Antibody Fv substitutions against a ThiS family protein from Eubacteriales

Target sequence: MSKIFYYGALREITGRKEEVFDIHDVKGCLASIRVKYGRLAYKEARRSLITLNGISIVSLDNYRTKVKPEDEVRFLTVCGGG

Starting Fv: VH: QVQLQESGPGLVKPSETLSLTCTVSGGSISSGHLFWGWIRQPPGKGLEWIGSIFFTRYTFYNPSLKSRVTISVDTSKNQFSLKMNSMTAADTAVYYCARDIQYLNSRGHFMLLFAFGYWGQGTLVTVSS VL: QSALTQPPSVSGAPGQRVAISCTGSSATIGSGNYVHWYQQLPRTAPKLLIYGNSNRPSGVPDRFSGSQSGTSASLVITGLQPEDEADYFCQSLDDIFVQVVFGTGTKVTVL

In silico complex, binder last:
């Protein structure tokens, strides 16, 4: 199980600071968010600066970045207006 | 070694727009997956973060300033810039540009810490009527 | 209110130990966000002194140390030297707005 952290607008939409998903890559994380919270949450999550254990996924494999158990995925979403 | 230098006017009239540029040398603004920021300090006072840009793409602003601030990047000139509209006397400050420290973990990946390891010398901007 | 709170000043004699507190909230330091510290000598730019709660950049003496617990952090200077007289700022993130926040600043005076 991997920890997911929500920031900014995504924290407001989900109503959570964090939660745990059983996921294997960032694409799977995005899919889980869409299923649980709907299209608005999915859209905001895709606009976010996403990090795996503090490393931007842009420097890894983007949405194909593998996620291991106990990894931490952070969605740094700007608050308001985007 | 990376160096940053602020440039722009030292005097701005009330209600006008401040435009500052940070020129980066000794490194590329589009490499290293870096966090670039603008910070200001009114004379004799503390530090205030204005905003930052990450990967030339993700821009974050101080909520109290967001309505009048724009940060932009010109990769061809290796520069990033600050525009701040509607300047008032309260905006008189030294303005700094800065870059994230670049921490390399044991697996060879650069960690994003949001710590400013490299600073320009700062430029005083006075807003005077 | 969303800034990190520091004492306005601390002082010590040469060779003594001083500590500077940095108090945040559950949305800043209490969320597990890293705390960084900056030293600012008069009329100069801030210099990164401690990053990631407790790491020293190359060239920073080991008499400077940082720690974090709960919603607070601390910078400790042991063996206080005259050149340590400066302003010190802590810094972290505020998760509610995804913003960088600085502490209110502490002037260290060497007696």
């Amino acid at each position: 199980m991997s920890k997911i952290f929500y920031y900014g607008a995504l924290r407001e939409i989900t109503g959570r600071k964090e939660e745990v998903f059983d996921i294997h890559d960032v694409k799977g994380c995005l899919a889980s968010i869409r299923v649980k919270y709907g299209r608005l949450a999915y859209k905001e999550a895709r606009r976010s600066l996403i990090t795996l254990n503090g490393i931007s996924i842009v420097s890894l494999d983007n949405y194909r970045t593998k996620v291991k158990p106990e990894d931490e995925v952070r969605f740094l979403t700007v608050c308001g207006g985007g | 070694q990376v160096q940053l230098q602020e440039s722009g006017p030292g005097l701005v009239k009330p209600s006008e727009t401040l435009s500052l540029t940070c020129t980066v040398s000794g490194g590329s603004i589009s490499s290293g997956h870096l966090f670039w920021g603008w910070i200001r300090q009114p004379p004799g006072k503390g530090l205030e973060w204005i905003g930052s840009i990450f990967f030339t793409r993700y821009t974050f602003y101080n909520p109290s300033l967001k309505s009048r601030v724009t940060i932009s990047v010109d990769t061809s000139k290796n520069q990033f810039s600050l525009k701040m509209n509607s300047m008032t006397a309260a905006d008189t400050a030294v303005y700094y540009c800065a870059r994230d420290i670049q921490y390399l973990n044991s697996r060879g990946h650069f960690m994003l810490l949001f710590a400013f390891g490299y600073w320009g010398q700062g430029t005083l901007v006075t807003v005077s009527s | 209110q969303s800034a990190l709170t520091q004492p306005p000043s601390v002082s010590g004699a040469p060779g003594q130990r001083v500590a500077i507190s940095c108090t945040g909230s559950s949305a800043t330091i209490g969320s597990g966000n890293y705390v960084h510290w900056y030293q600012q000598l008069p009329r100069t730019a801030p210099k990164l002194l401690i990053y990631g709660n407790s790491n020293r950049p190359s060239g920073v003496p080991d008499r400077f140390s940082g720690s974090q617990s709960g919603t607070s952090a601390s910078l400790v200077i042991t063996g206080l030297q005259p050149e340590d007289e400066a302003d010190y700022f802590c810094q972290s993130l505020d998760d509610i707005f995804v913003q960088v926040v600085f502490g209110t600043g502490t002037k260290v005076t060497v007696l």

The site spans the target's strand residues Tyr7, Leu49 and Leu76, the stretch from Gly54 to Leu60, the helical Arg11 and the tail from Val78 to Gly82. Antibody residues are marked HC (heavy chain) or LC (light chain) and numbered sequentially along each chain; unmarked residues belong to the target. All structures and effects come from comparing computed models, and none is measured. Each mutant is made from and judged against the template, the best design so far.

The first mutant is HC F55L + HC F60L + LC S26V. HC Phe55 rests on Ser56 and Val58, HC Phe60 covers Leu49, Leu76 and Val78, and LC Ser26 grazes Lys17. Predicted binding is far weaker. No reliable complex emerges; leucine may cover the hydrophobic patch less well than a ring, but the three effects cannot be separated.

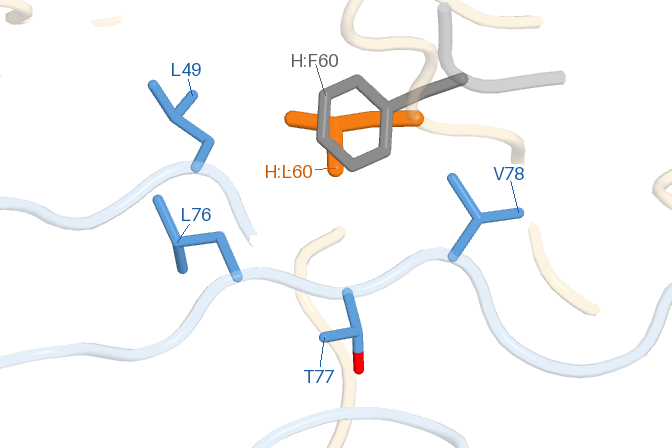
HC F60L near Leu49, Leu76 and Val78, with the old side chain gray, the new one orange and target residues blue. Only one of the repeated predictions is pictured each time, with dashes for its possible hydrogen bonds; the text goes by what most predictions agree on, which may be fewer bonds.

HC F60N + HC L112N replaces that same ring and a leucine whose backbone hydrogen-bonds to Gly54. The pair is predicted to be severely damaging. The model cannot place the antibody with confidence, plausibly because a polar amide is a poor partner for leucine and valine.

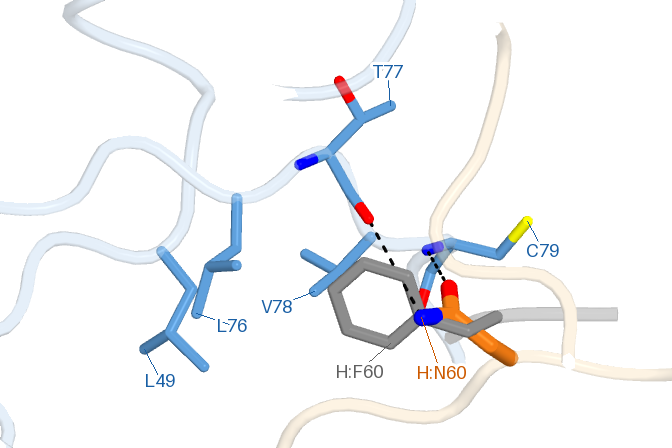
HC F60N beside Leu49, Leu76 and Val78.

In HC Y58R + HC T59W, the tyrosine lies against Ser48 and Leu49, and the threonine just reaches Val78. This mutant underperforms badly in silico. Its docking is uncertain, so charge beside Leu49 and bulk near the tail are only possible explanations.

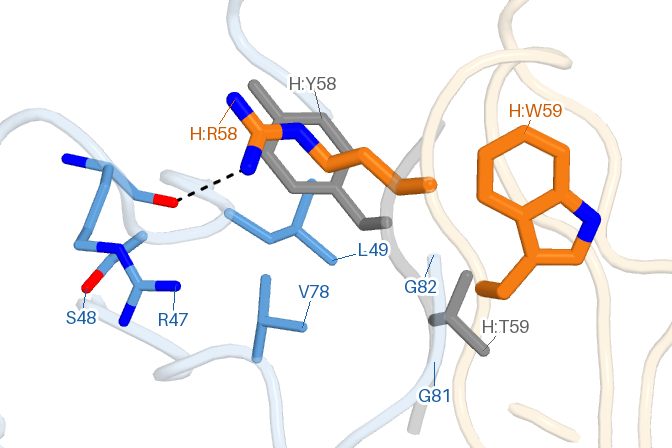
HC Y58R + HC T59W with Ser48, Leu49 and Val78.

HC F110L + LC V98I alters a ring that skims Gly54 and Ile55 and a valine that sits on Tyr7. Predicted binding is weaker. There is no trustworthy model to explain why such conservative changes cost anything.

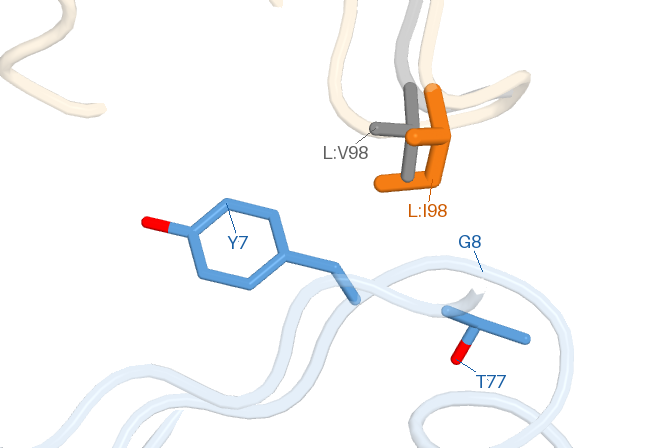
LC V98I near Tyr7 and Gly8.

HC F54G removes a side chain that contacts Leu49 and Ser56. On its own, it is predicted to be highly damaging. No convincing binding mode remains, suggesting that the ring supplies important packing or that glycine loosens the loop here.

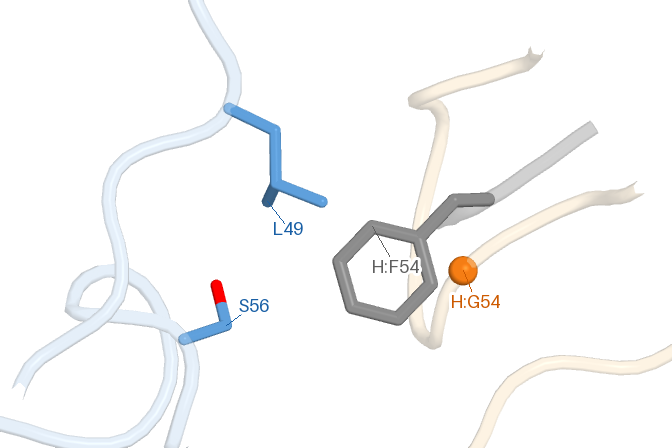
HC F54G beside Leu49 and Ser56.

HC F54Y + HC F110E revisits the ring on Leu49 and Ser56 and the one skimming Gly54 and Ile55. Both together are predicted to be tolerated, with no real change, and the template stays. HC Tyr54 keeps the packing and adds a hydrogen bond to Ser56, while HC Glu110 remains peripheral. An aromatic ring seems to be what HC position 54 needs.

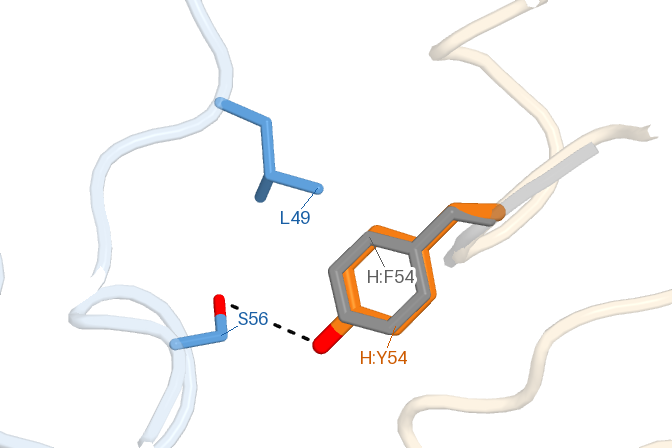
HC F54Y beside Leu49 and Ser56.

HC F55G takes away the ring on Ser56 and Val58. Predicted binding is stronger, and this mutant becomes the template. The glycine makes no lasting contact, but HC Thr59 gains a backbone hydrogen bond to Cys79, and HC Tyr61 settles against that cysteine. Glycine may let CDR-H2 adopt a shape that meets the tail better.

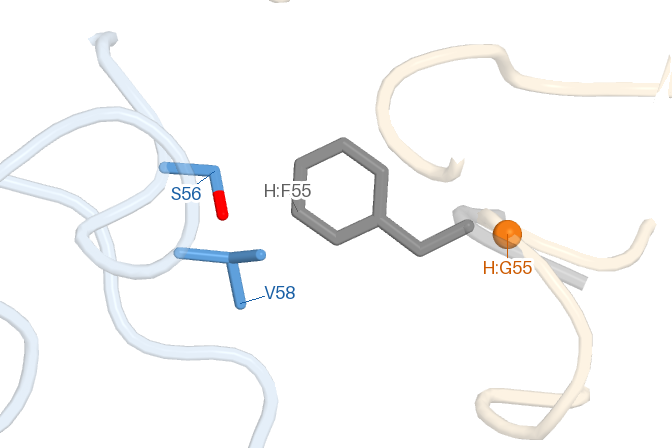
HC F55G near Ser56 and Val58.

Next comes HC Y58F + LC V98I + LC V100W. HC Tyr58 now touches Ser48, Leu49 and Val78, LC Val98 meets Tyr7, and LC Val100 has no stable contact. The mutant outperforms the template in silico and replaces it. HC Phe58 holds Ser48 and Leu49, LC Ile98 stays on Tyr7, LC Trp100 remains off the target, and HC Phe35 joins in on Leu49. Fuller burial of that leucine may help, though no single substitution can be credited.

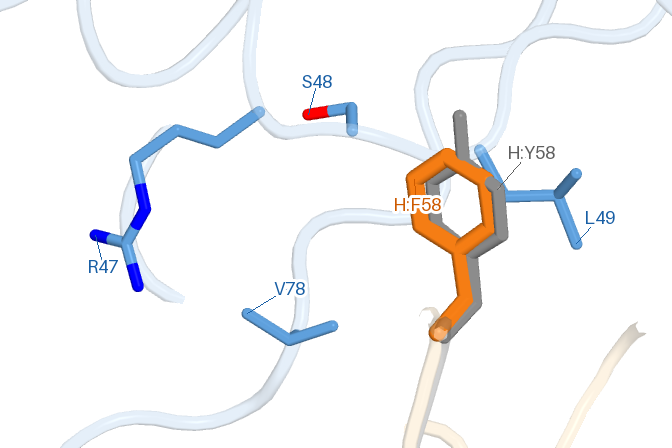
HC Y58F with Ser48, Leu49 and Val78.

HC T59P + HC M111L changes a threonine at the edge of Val78 and a methionine lying over Gly54 and Ile55. The combination is predicted to be advantageous and is carried forward. The proline brushes Val78 and Cys79, and the leucine contacts only Gly54. These contacts hardly account for the gain; proline may steady the backbone facing the tail.

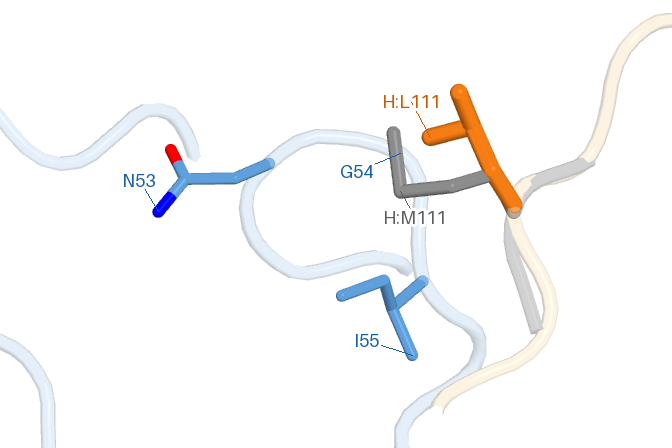
HC M111L near Gly54 and Ile55.

In HC H33L + HC F58L + LC D95I, the original residues touch Ser59, the Ser48/Leu49/Val78 patch and Tyr7, respectively. Predicted binding is weaker. HC Leu33 adds Val58, LC Ile95 keeps Tyr7 and HC Leu112 reaches Leu49, but HC Leu58 retains only Leu49, and HC Phe60 loses Leu49 and Leu76. Disruption of the aromatic cluster probably outweighs the additions.

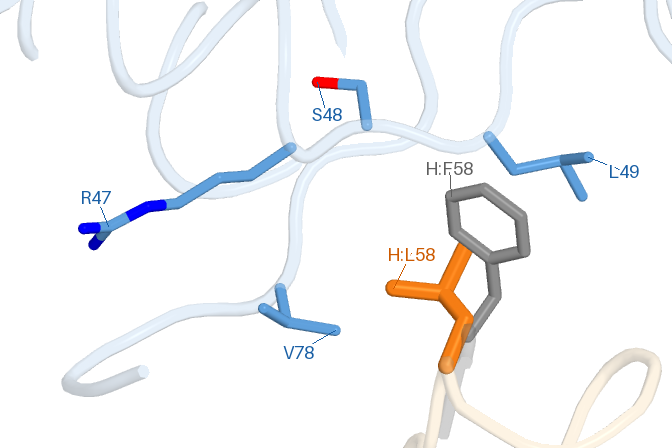
HC F58L with Ser48, Leu49 and Val78.

HC F110Y + LC G32K involves the ring bordering Gly54 and Ile55 and a glycine with no persistent contact. This mutant outperforms in silico and becomes the template. The tyrosine is just as marginal and the lysine finds no steady partner, so the contacts leave the gain unexplained.

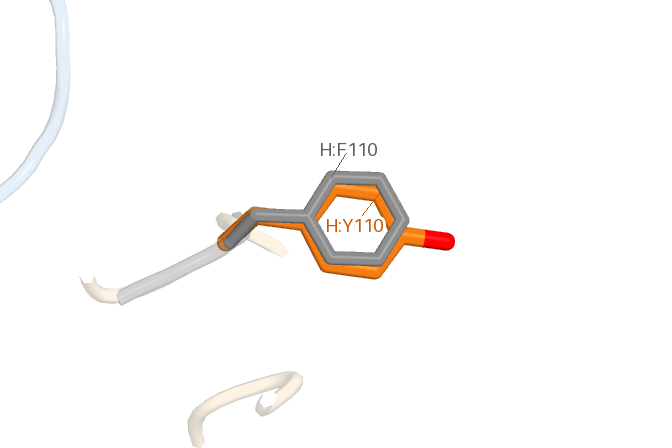
Close-up of HC F110Y.

HC F58Y restores the hydroxyl to the ring on Ser48, Leu49 and Val78. Predicted binding is essentially unchanged, so HC Phe58 stays. Tyrosine makes the same contacts, and HC Tyr61 picks up Gly81. Either ring appears to serve, hinting that the earlier gain with HC Y58F owes more to the accompanying LC substitutions.

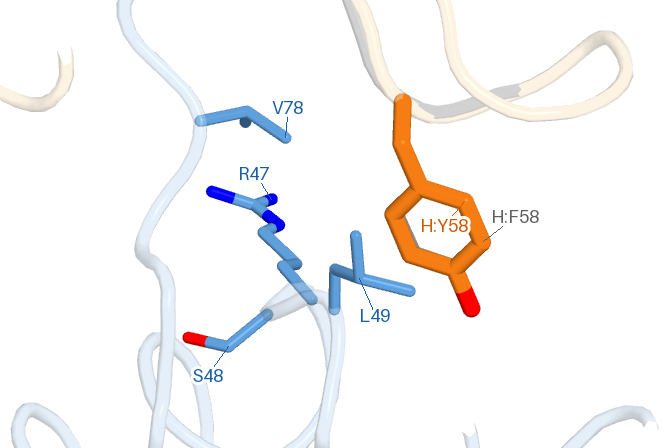
HC F58Y with Ser48, Leu49 and Val78.

HC Y110R + LC F97L swaps the tyrosine beside Gly54 and Ile55 and a phenylalanine that has no stable contact in this template. The result is neutral in silico, and neither is kept. The arginine grazes Gly54, Ile55 and Ser56, and the leucine grazes Gly8. HC position 110 has now accepted either charge, probably because it lies at the rim.

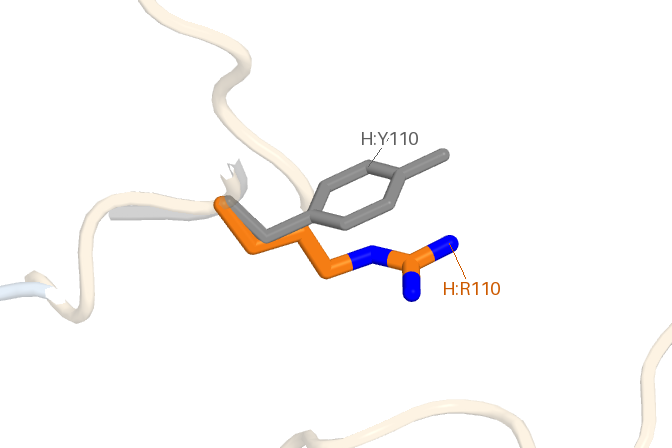
Close-up of HC Y110R.

HC Q102G + HC N105D changes two CDR-H3 residues, a glutamine without a regular target contact and an asparagine that lightly meets Ile55. Predicted binding is stronger, giving a new template. The glycine and aspartate show the same contacts as their predecessors, so any benefit may be indirect, perhaps through loop shape.

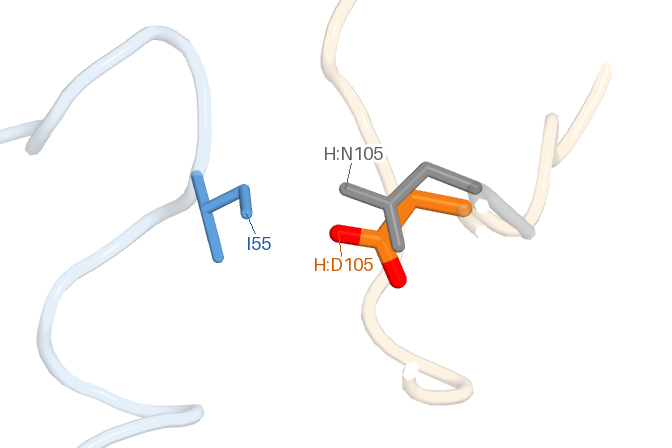
HC N105D near Ile55.

In HC L111M + LC I98S, the leucine rests on Gly54 and the isoleucine now bridges Tyr7 and Leu76. The pair is predicted to be damaging. The methionine shifts to Ile55, the serine loses hold of the target, and both the backbone hydrogen bond from LC Ile96 to Gly8 and the packing of LC Phe97 on Gly8 disappear. A hydrophobic residue at LC position 98 likely anchors CDR-L3, although the methionine may share the blame.

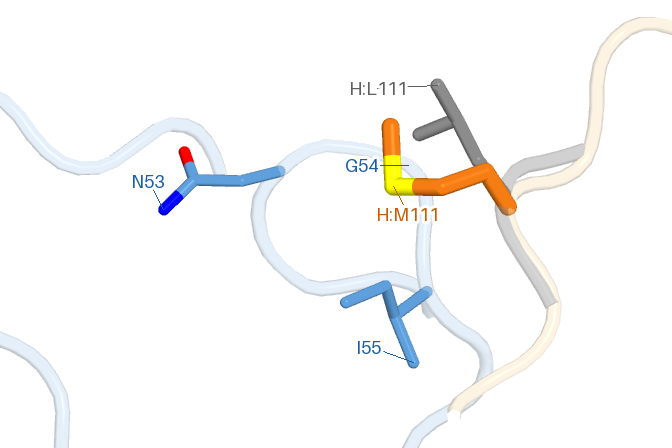
HC L111M near Gly54 and Ile55.

HC H33F + HC D105E enlarges a histidine now on Val58 and the aspartate next to Ile55. This mutant underperforms by a wide margin in silico. Yet the phenylalanine covers Val58 and Ser59, the glutamate presses on Ile55, and HC His109 hydrogen-bonds to the Ser59 backbone. The added contacts do not explain the loss, though pushing a carboxylate against isoleucine could be costly.

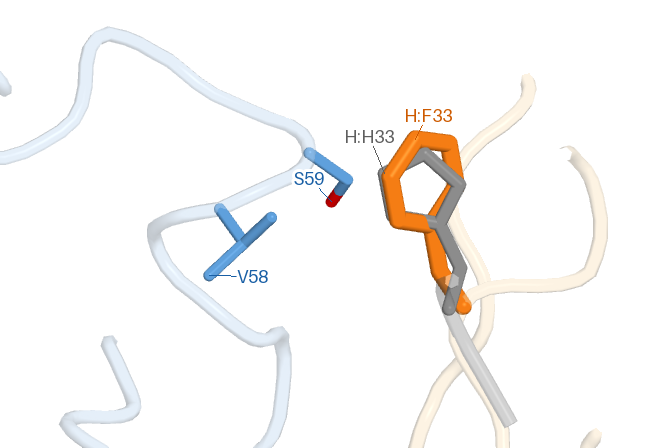
HC H33F beside Val58 and Ser59.

LC D95S + LC I96D moves an acid one place along. LC Asp95 contacts Tyr7 and binds Arg11 by a salt bridge and a backbone hydrogen bond, while LC Ile96 pairs backbones with Gly8. The move is predicted to be tolerated without gain, and the template stands. LC Asp96 takes over the salt bridge, the serine only brushes Tyr7 and Arg11, and the backbone bonds to Gly8 and from HC Pro59 to Cys79 are lost. Arg11 apparently accepts an acid from either position.

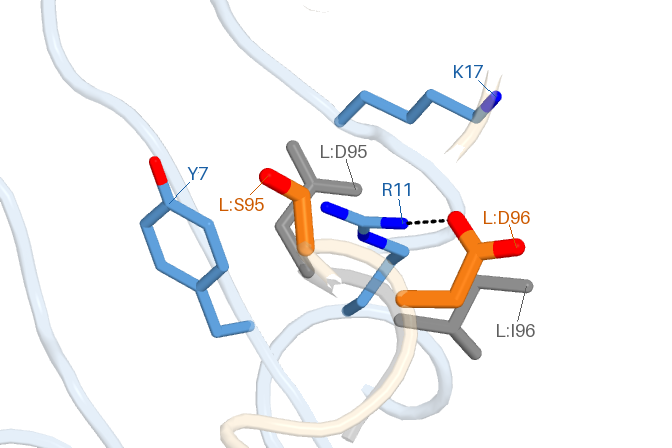
LC D95S + LC I96D with Tyr7 and Arg11.

The best design carries HC F55G + HC Y58F + HC T59P + HC Q102G + HC N105D + HC F110Y + HC M111L + LC G32K + LC V98I + LC V100W. Its predicted binding is far stronger than that of the starting Fv, and its interface is modelled with confidence.

Final Fv: VH: QVQLQESGPGLVKPSETLSLTCTVSGGSISSGHLFWGWIRQPPGKGLEWIGSIFGTRFPFYNPSLKSRVTISVDTSKNQFSLKMNSMTAADTAVYYCARDIGYLDSRGHYLLLFAFGYWGQGTLVTVSS VL: QSALTQPPSVSGAPGQRVAISCTGSSATIGSKNYVHWYQQLPRTAPKLLIYGNSNRPSGVPDRFSGSQSGTSASLVITGLQPEDEADYFCQSLDDIFIQWVFGTGTKVTVL

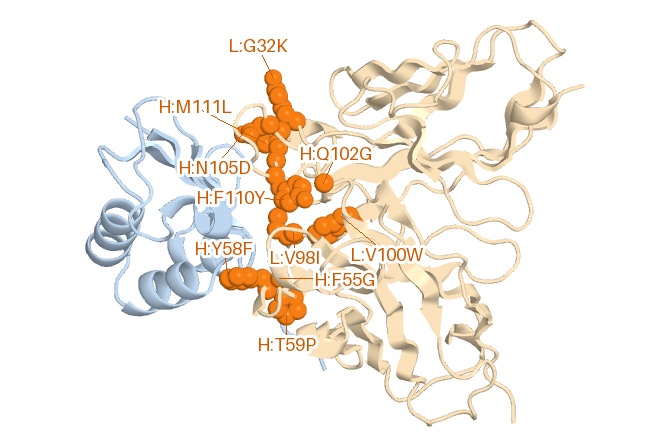
The final complex, with the target pale blue, the antibody pale orange and side chains that differ from the start as orange spheres.

The predictions favor aromatic rings at HC positions 54, 58 and 60, covering Leu49, Leu76 and Val78; phenylalanine or tyrosine appears to suit the first two. Glycine is preferred at HC position 55, with HC Pro59 and HC Tyr61 lying along the target's tail. Backbone hydrogen bonds secure Gly8, Gly54, Cys79 and Gly82. On the light chain, the models favor a hydrophobic residue at LC position 98 for Tyr7 and Leu76, and an acid at LC position 95 or 96 facing Arg11. HC position 110 accepts varied polar side chains.

The models argue against replacing the three central rings with smaller or nonaromatic residues, putting serine at LC position 98, and enlarging HC positions 33 and 105 together. Of these warnings, only the one against HC F54G rests on a substitution made alone.